Stepwise changes to a minibinder against a PaaI family thioesterase

The target was a PaaI family thioesterase from a Solirubrobacterales bacterium.

Target sequence: MALVHHELCFGCGRTNLFGLLLELEASRPGGLTGRCFLKQDHQGPERGTAHDGVISAAVSDAMALACGPGAMARELHVELLGTAPVGTFLEIEAELAQGGEPSQPDAGELIQAVATASAEGRLVARARGVYGLPEPG

Starting binder sequence: DKYLGLLAGGNRFYIRLDEDGNVEILYEREDEDEPIDIDKILEIAREKLELYKKYNPEFFSEEDIERILEKIEEILEEVANQ

In silico complex, binder last:
Amino acid sequence: MALVHHELCFGCGRTNLFGLLLELEASRPGGLTGRCFLKQDHQGPERGTAHDGVISAAVSDAMALACGPGAMARELHVELLGTAPVGTFLEIEAELAQGGEPSQPDAGELIQAVATASAEGRLVARARGVYGLPEPG
Amino acid sequence: DKYLGLLAGGNRFYIRLDEDGNVEILYEREDEDEPIDIDKILEIAREKLELYKKYNPEFFSEEDIERILEKIEEILEEVANQ
């Protein structure tokens, strides 16, 4: 199964020259592992380091893909624990959260996912997201 | 230094161009069983690099593009000969 939203997605789009070109693969049921190369256009306010929004987009994209096709973010929480230099790989781990989150009784459901981002072996971000899935047609 | 990433089909190129014009590329194939079409990969890569230069003209020159493409071709020829 292709782990891509669409060709111009900022996170995983294969033709988006300015995007992250996230390279993701299944690591276990409900889990994804992958990475993206941090480019000069991904800099934030500190020269030579990735923008916090870039870090956030990477983890959000991975969590959405872990939740499945058409997952729509309802909440995104990102704890920024460090910085990532451009010219390096940002390593991503994402997985579905297991737990007692209440299930909605209607046709739509909410799924929680978590993720981490690391650069050069250092934890850069920890994230949690809540996603809604589309109803079967 | 200038850092780029581009994808041509299943061919990934992570590129560093330094101030002296040296090009370093990490090349990865998504499927090592797919044949390497060097001419097609170079055509796609040139198109993407020209587009990147169009949107970032102060960062890349035509000389930079040619250096990158020469390095890509060198890498692809080495892999195709294995």

Every effect reported here rests on how a structure prediction model rated the interface, so structures and outcomes alike were computed, not measured.

The first candidate changed the binder by N56→M and ranked better than the start, becoming the current lead. In this loop, asparagine had grazed target F18 and D41, while methionine grazed only D41. Binder K48 gained contact with target L17, and binder Y52 lost its packing and hydrogen bond with target D41. These mixed shifts did not clearly explain the gain.

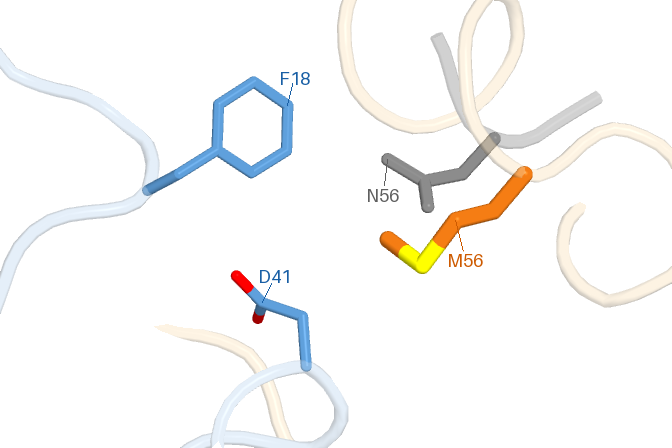
N56→M beside target F18 and D41, with the old side chain gray, the new one orange and target residues blue. These views use one predicted model apiece and draw its polar contacts as dashes; the description keeps to bonds found in a majority of the models.

With Y3→F and K48→R, computed binding went down. On the binder's first strand, phenylalanine kept tyrosine's contacts with target F37, V86 and G87 and added K39, but a backbone hydrogen bond to target Q40 disappeared. Arginine, on the first helix, lay against target L17 as lysine had. The lost bond may have mattered, but neither change was tested alone.

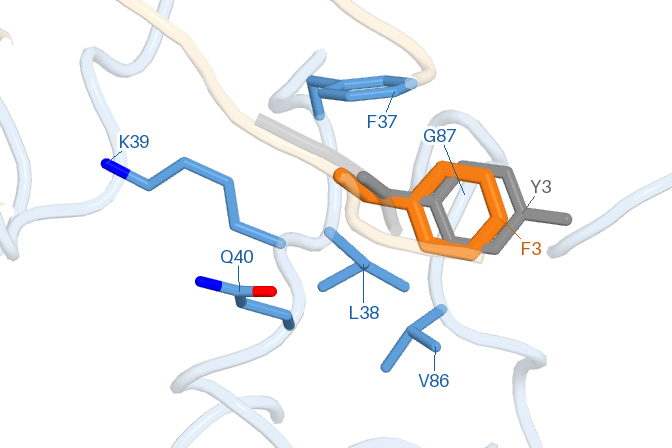
Y3→F among target F37, K39, Q40, V86 and G87.

K2→V with D33→G ranked better, and both were carried forward. Valine settled against target Q40, which lysine had only skimmed, while binder loop position 33 had no steady target contact either way. Valine favors strands and may have steadied this one, outweighing a lost backbone hydrogen bond from binder G9 to target R14.

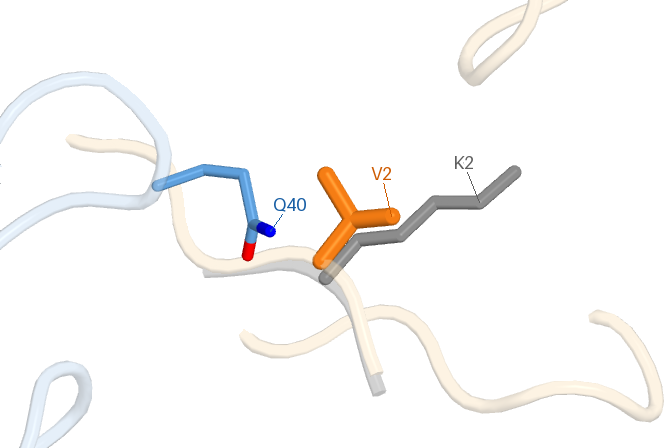
K2→V next to target Q40.

The pairing of L6→M and K48→Y was less likely to bind, by the model. Methionine stayed as marginal to target L17 and L21 as leucine had been, and tyrosine still met L17. Binder L7 gained contact with target L21, but binder L51 lost target F18, hinting that the bulky ring disturbed the helix's fit.

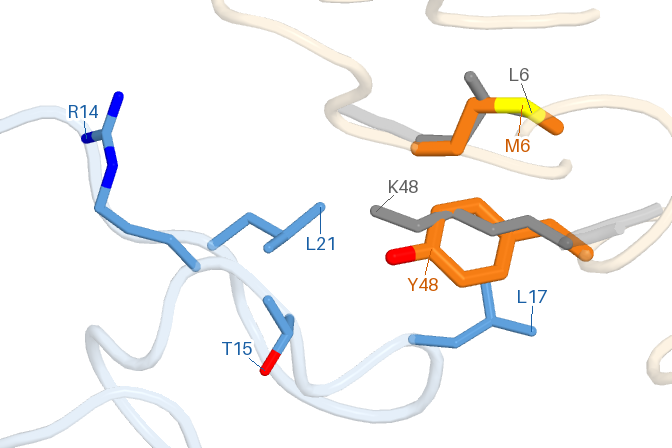
K48→Y and L6→M near target R14, T15, L17 and L21.

Combining L4→I, G5→A and L51→I left computed binding about level, and the current lead stayed. Alanine rested against target K39, which glycine had hardly reached, and both isoleucines reproduced the leucines' contacts. Binder position 5 apparently had room for a methyl group.

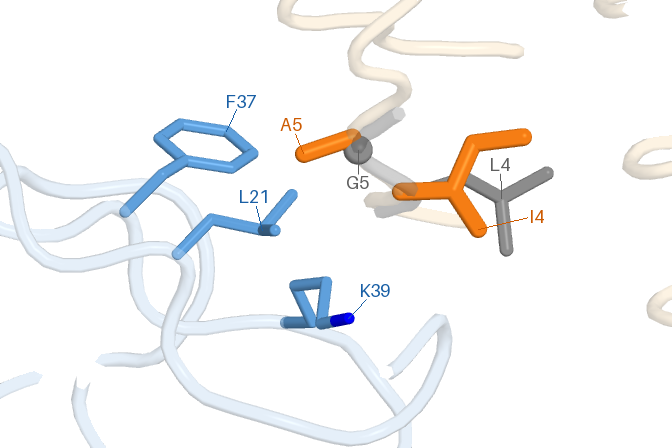
G5→A and L4→I facing target L21, F37 and K39.

V2→R with K48→Y ranked far worse. The new residues still met target Q40 and L17, respectively, but their neighbors shifted. Binder Y3 lost a hydrogen bond to target Q40, binder Y52 lost one to the backbone of target L17, and binder L51 left target F18. New contacts, including a salt bridge from binder R12 to target E23, evidently did not compensate.

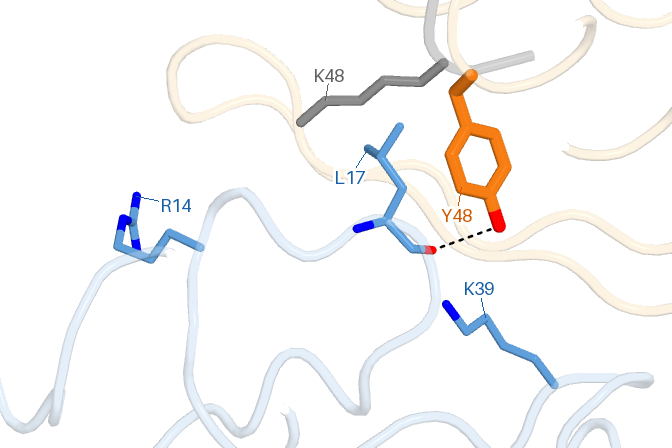
K48→Y beside target R14, L17 and K39.

For K48→Y with Y55→E, computed binding went down sharply. Binder Y48 added a hydrogen bond to the backbone of target L17, but farther along the helix, glutamate scarcely reached target F18, where tyrosine had rested. A charged carboxylate is a poor partner for a nonpolar ring, which plausibly contributed, although every candidate containing Y48 had fallen.

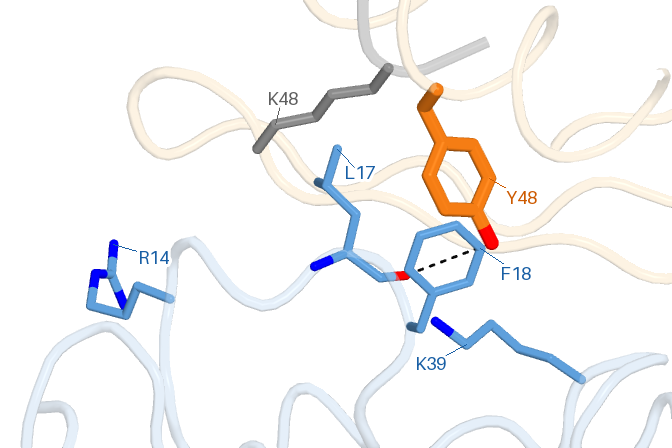
K48→Y with target R14, L17, F18 and K39.

L6→F and F59→Y made a candidate more likely to bind, by the model, and it became the current lead. Binder loop position 59 had lacked a steady partner, but tyrosine lay against target Q40, perhaps because a hydroxyl-bearing ring suited that polar neighbor. Binder position 6 still only brushed target L17 and L21. Nearby, the backbone of binder G5 gained a hydrogen bond to target K39, and binder L7 reached target L21.

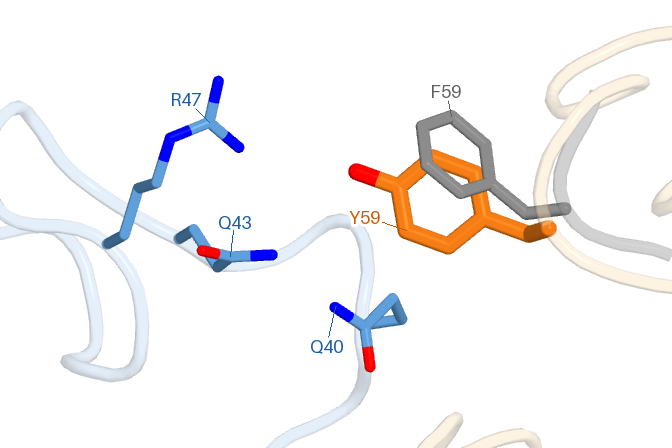
F59→Y near target Q40, Q43 and R47.

The candidate with Y3→S and R12→Q ranked far worse. Serine kept target F37 and made new hydrogen bonds to the target backbone, but gave up the ring's packing against K39, V86 and G87. On the second strand, glutamine lost arginine's hydrogen bond to the backbone of target L21 and most of its contact with E23. The salt bridge from binder E30 to target R14 also broke. Extra hydrogen bonds seemingly could not repay these losses.

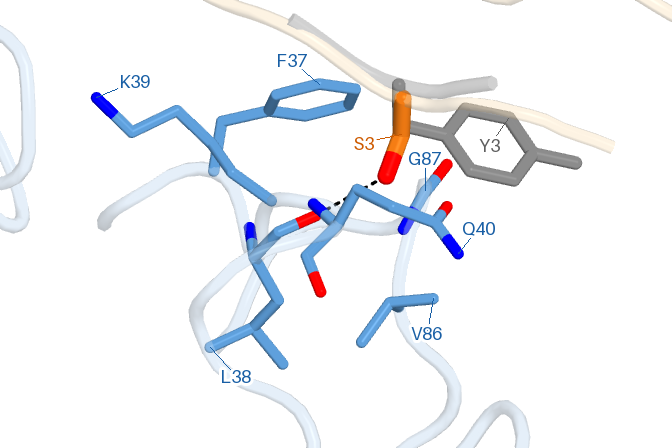
Y3→S among target F37, L38, K39, Q40, V86 and G87.

After V2→I and G5→N, computed binding went down. Isoleucine loosened valine's contact with target Q40. Asparagine pressed against target F37 and K39 but lacked glycine's backbone hydrogen bond to K39, and binder L7 and R12 both lost their hold on target L21. Despite gains elsewhere, the larger side chains may have shifted the strand unfavorably.

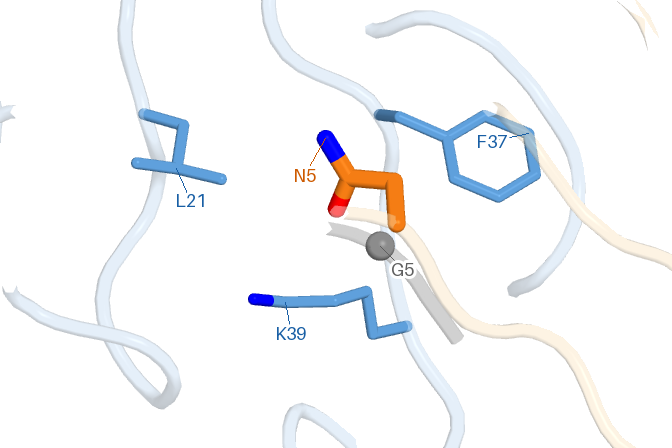
G5→N facing target L21, F37 and K39.

Together, L7→I, E30→D and F60→I ranked better and entered the current lead. Isoleucine 7 kept the contacts with target R14 and L21, the shorter aspartate kept its loop's salt bridge to R14, and binder position 60 still had no steady target contact. Binder F6 now rested on target L17, suggesting a closer fit, though no single change could be credited.

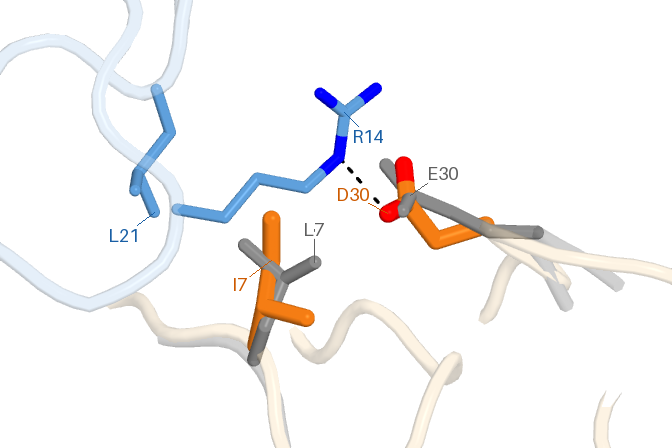
L7→I and E30→D beside target R14 and L21.

Y3→R with E28→D was far less likely to bind, by the model. Arginine kept tyrosine's contacts but placed a charge beside nonpolar target F37 and V86. On the third strand, aspartate lost glutamate's salt bridge to target R35, probably for lack of reach, while staying near the negative target E23. Binder M56 and Y59 also left target Q40, and binder F6 left target L17.

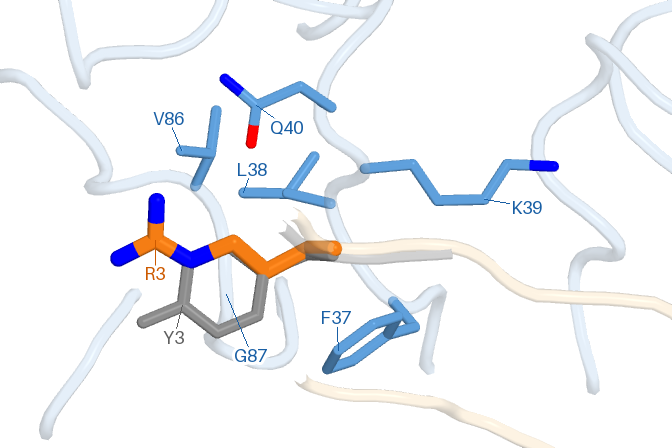
Y3→R among target F37, K39, Q40, V86 and G87.

K48→N and E70→K ranked about the same as the current lead and were not kept. Asparagine met target L17 as lysine had, and position 70, on the binder's second helix, made no steady target contact before or after. A positive charge at binder position 48 therefore seemed dispensable.

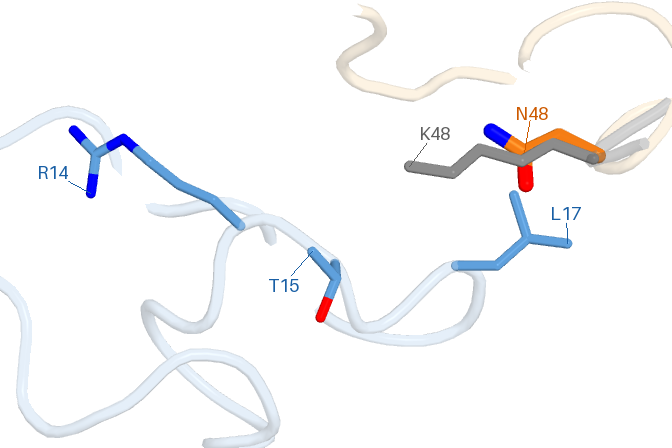
K48→N near target R14, T15 and L17.

With V2→I, Y3→Q and G5→V, computed binding went down steeply. The original residues had engaged target F37, K39, Q40, V86 and G87. The model could not place the altered binder reliably, so there were no new contacts to explain the fall.

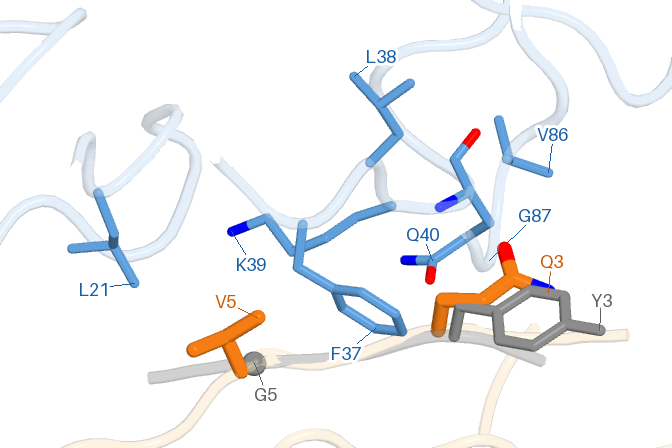
Y3→Q and G5→V with target L21, F37, K39, Q40 and V86.

Y3→L plus F6→L ranked far worse. Leucine 3 touched the same target patch as tyrosine but lost a hydrogen bond to Q40, and leucine 6 hardly reached target L17. Binder V2 and M56 slipped from target Q40, and binder G5 lost its bond to target K39. Being hydrophobic was apparently not enough to replace these two rings.

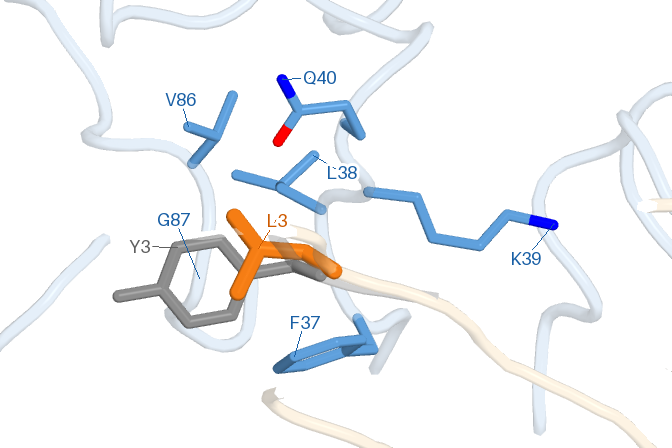
Y3→L among target F37, K39, Q40, V86 and G87.

G5→L with Y59→S was much less likely to bind, by the model, and its placement was too uncertain to read contacts from. Leucine may have crowded the spot where glycine bonded to target K39, and serine lacked the ring that had lain against target Q40, but both explanations remained guesses.

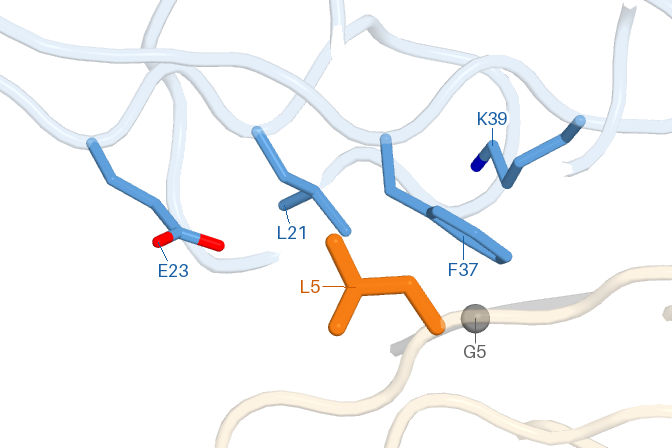
G5→L with target L21, E23, F37 and K39.

The best design overall carried K2→V, L6→F, L7→I, E30→D, D33→G, N56→M, F59→Y and F60→I. It ranked far better than the start, and its interface was predicted with confidence.

Final binder sequence: DVYLGFIAGGNRFYIRLDEDGNVEILYERDDEGEPIDIDKILEIAREKLELYKKYMPEYISEEDIERILEKIEEILEEVANQ

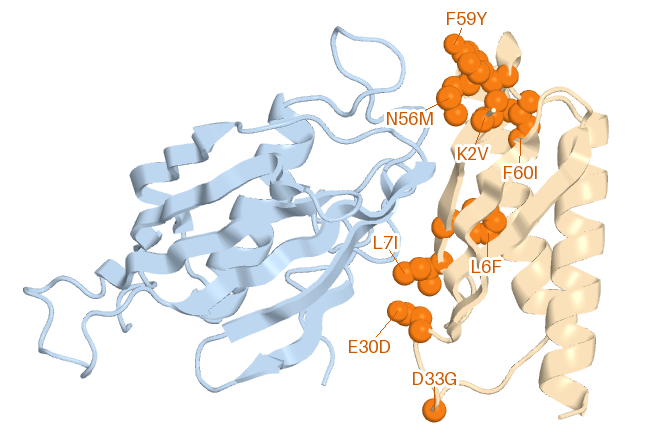
The final complex, with the target pale blue, the binder pale orange and side chains that differ from the start as orange spheres.

The predictions favored a first strand held close to the target. That meant valine at binder position 2 against target Q40, and tyrosine at 3 across target F37, K39, V86 and G87, with its backbone bonded to Q40. It also meant a very small residue at 5 beside target K39, and hydrophobic phenylalanine and isoleucine at 6 and 7 against target L17 and L21. Around this strand, binder L51, Y52 and Y55 covered nonpolar target L17 and F18, while binder M56 and Y59 flanked target Q40. Binder E28 and D30 supplied acids for target R35 and R14, and binder R12 bonded to the backbone of target L21. Binder Y14 and L26 covered target F89 but were never varied.

The predictions disfavored candidates that replaced binder Y3, went larger than alanine at 5, put tyrosine at 48, shortened E28 or R12, or removed the rings at 6, 55 or 59. Each of those changes came with others, so the blame placed on any one remained an inference.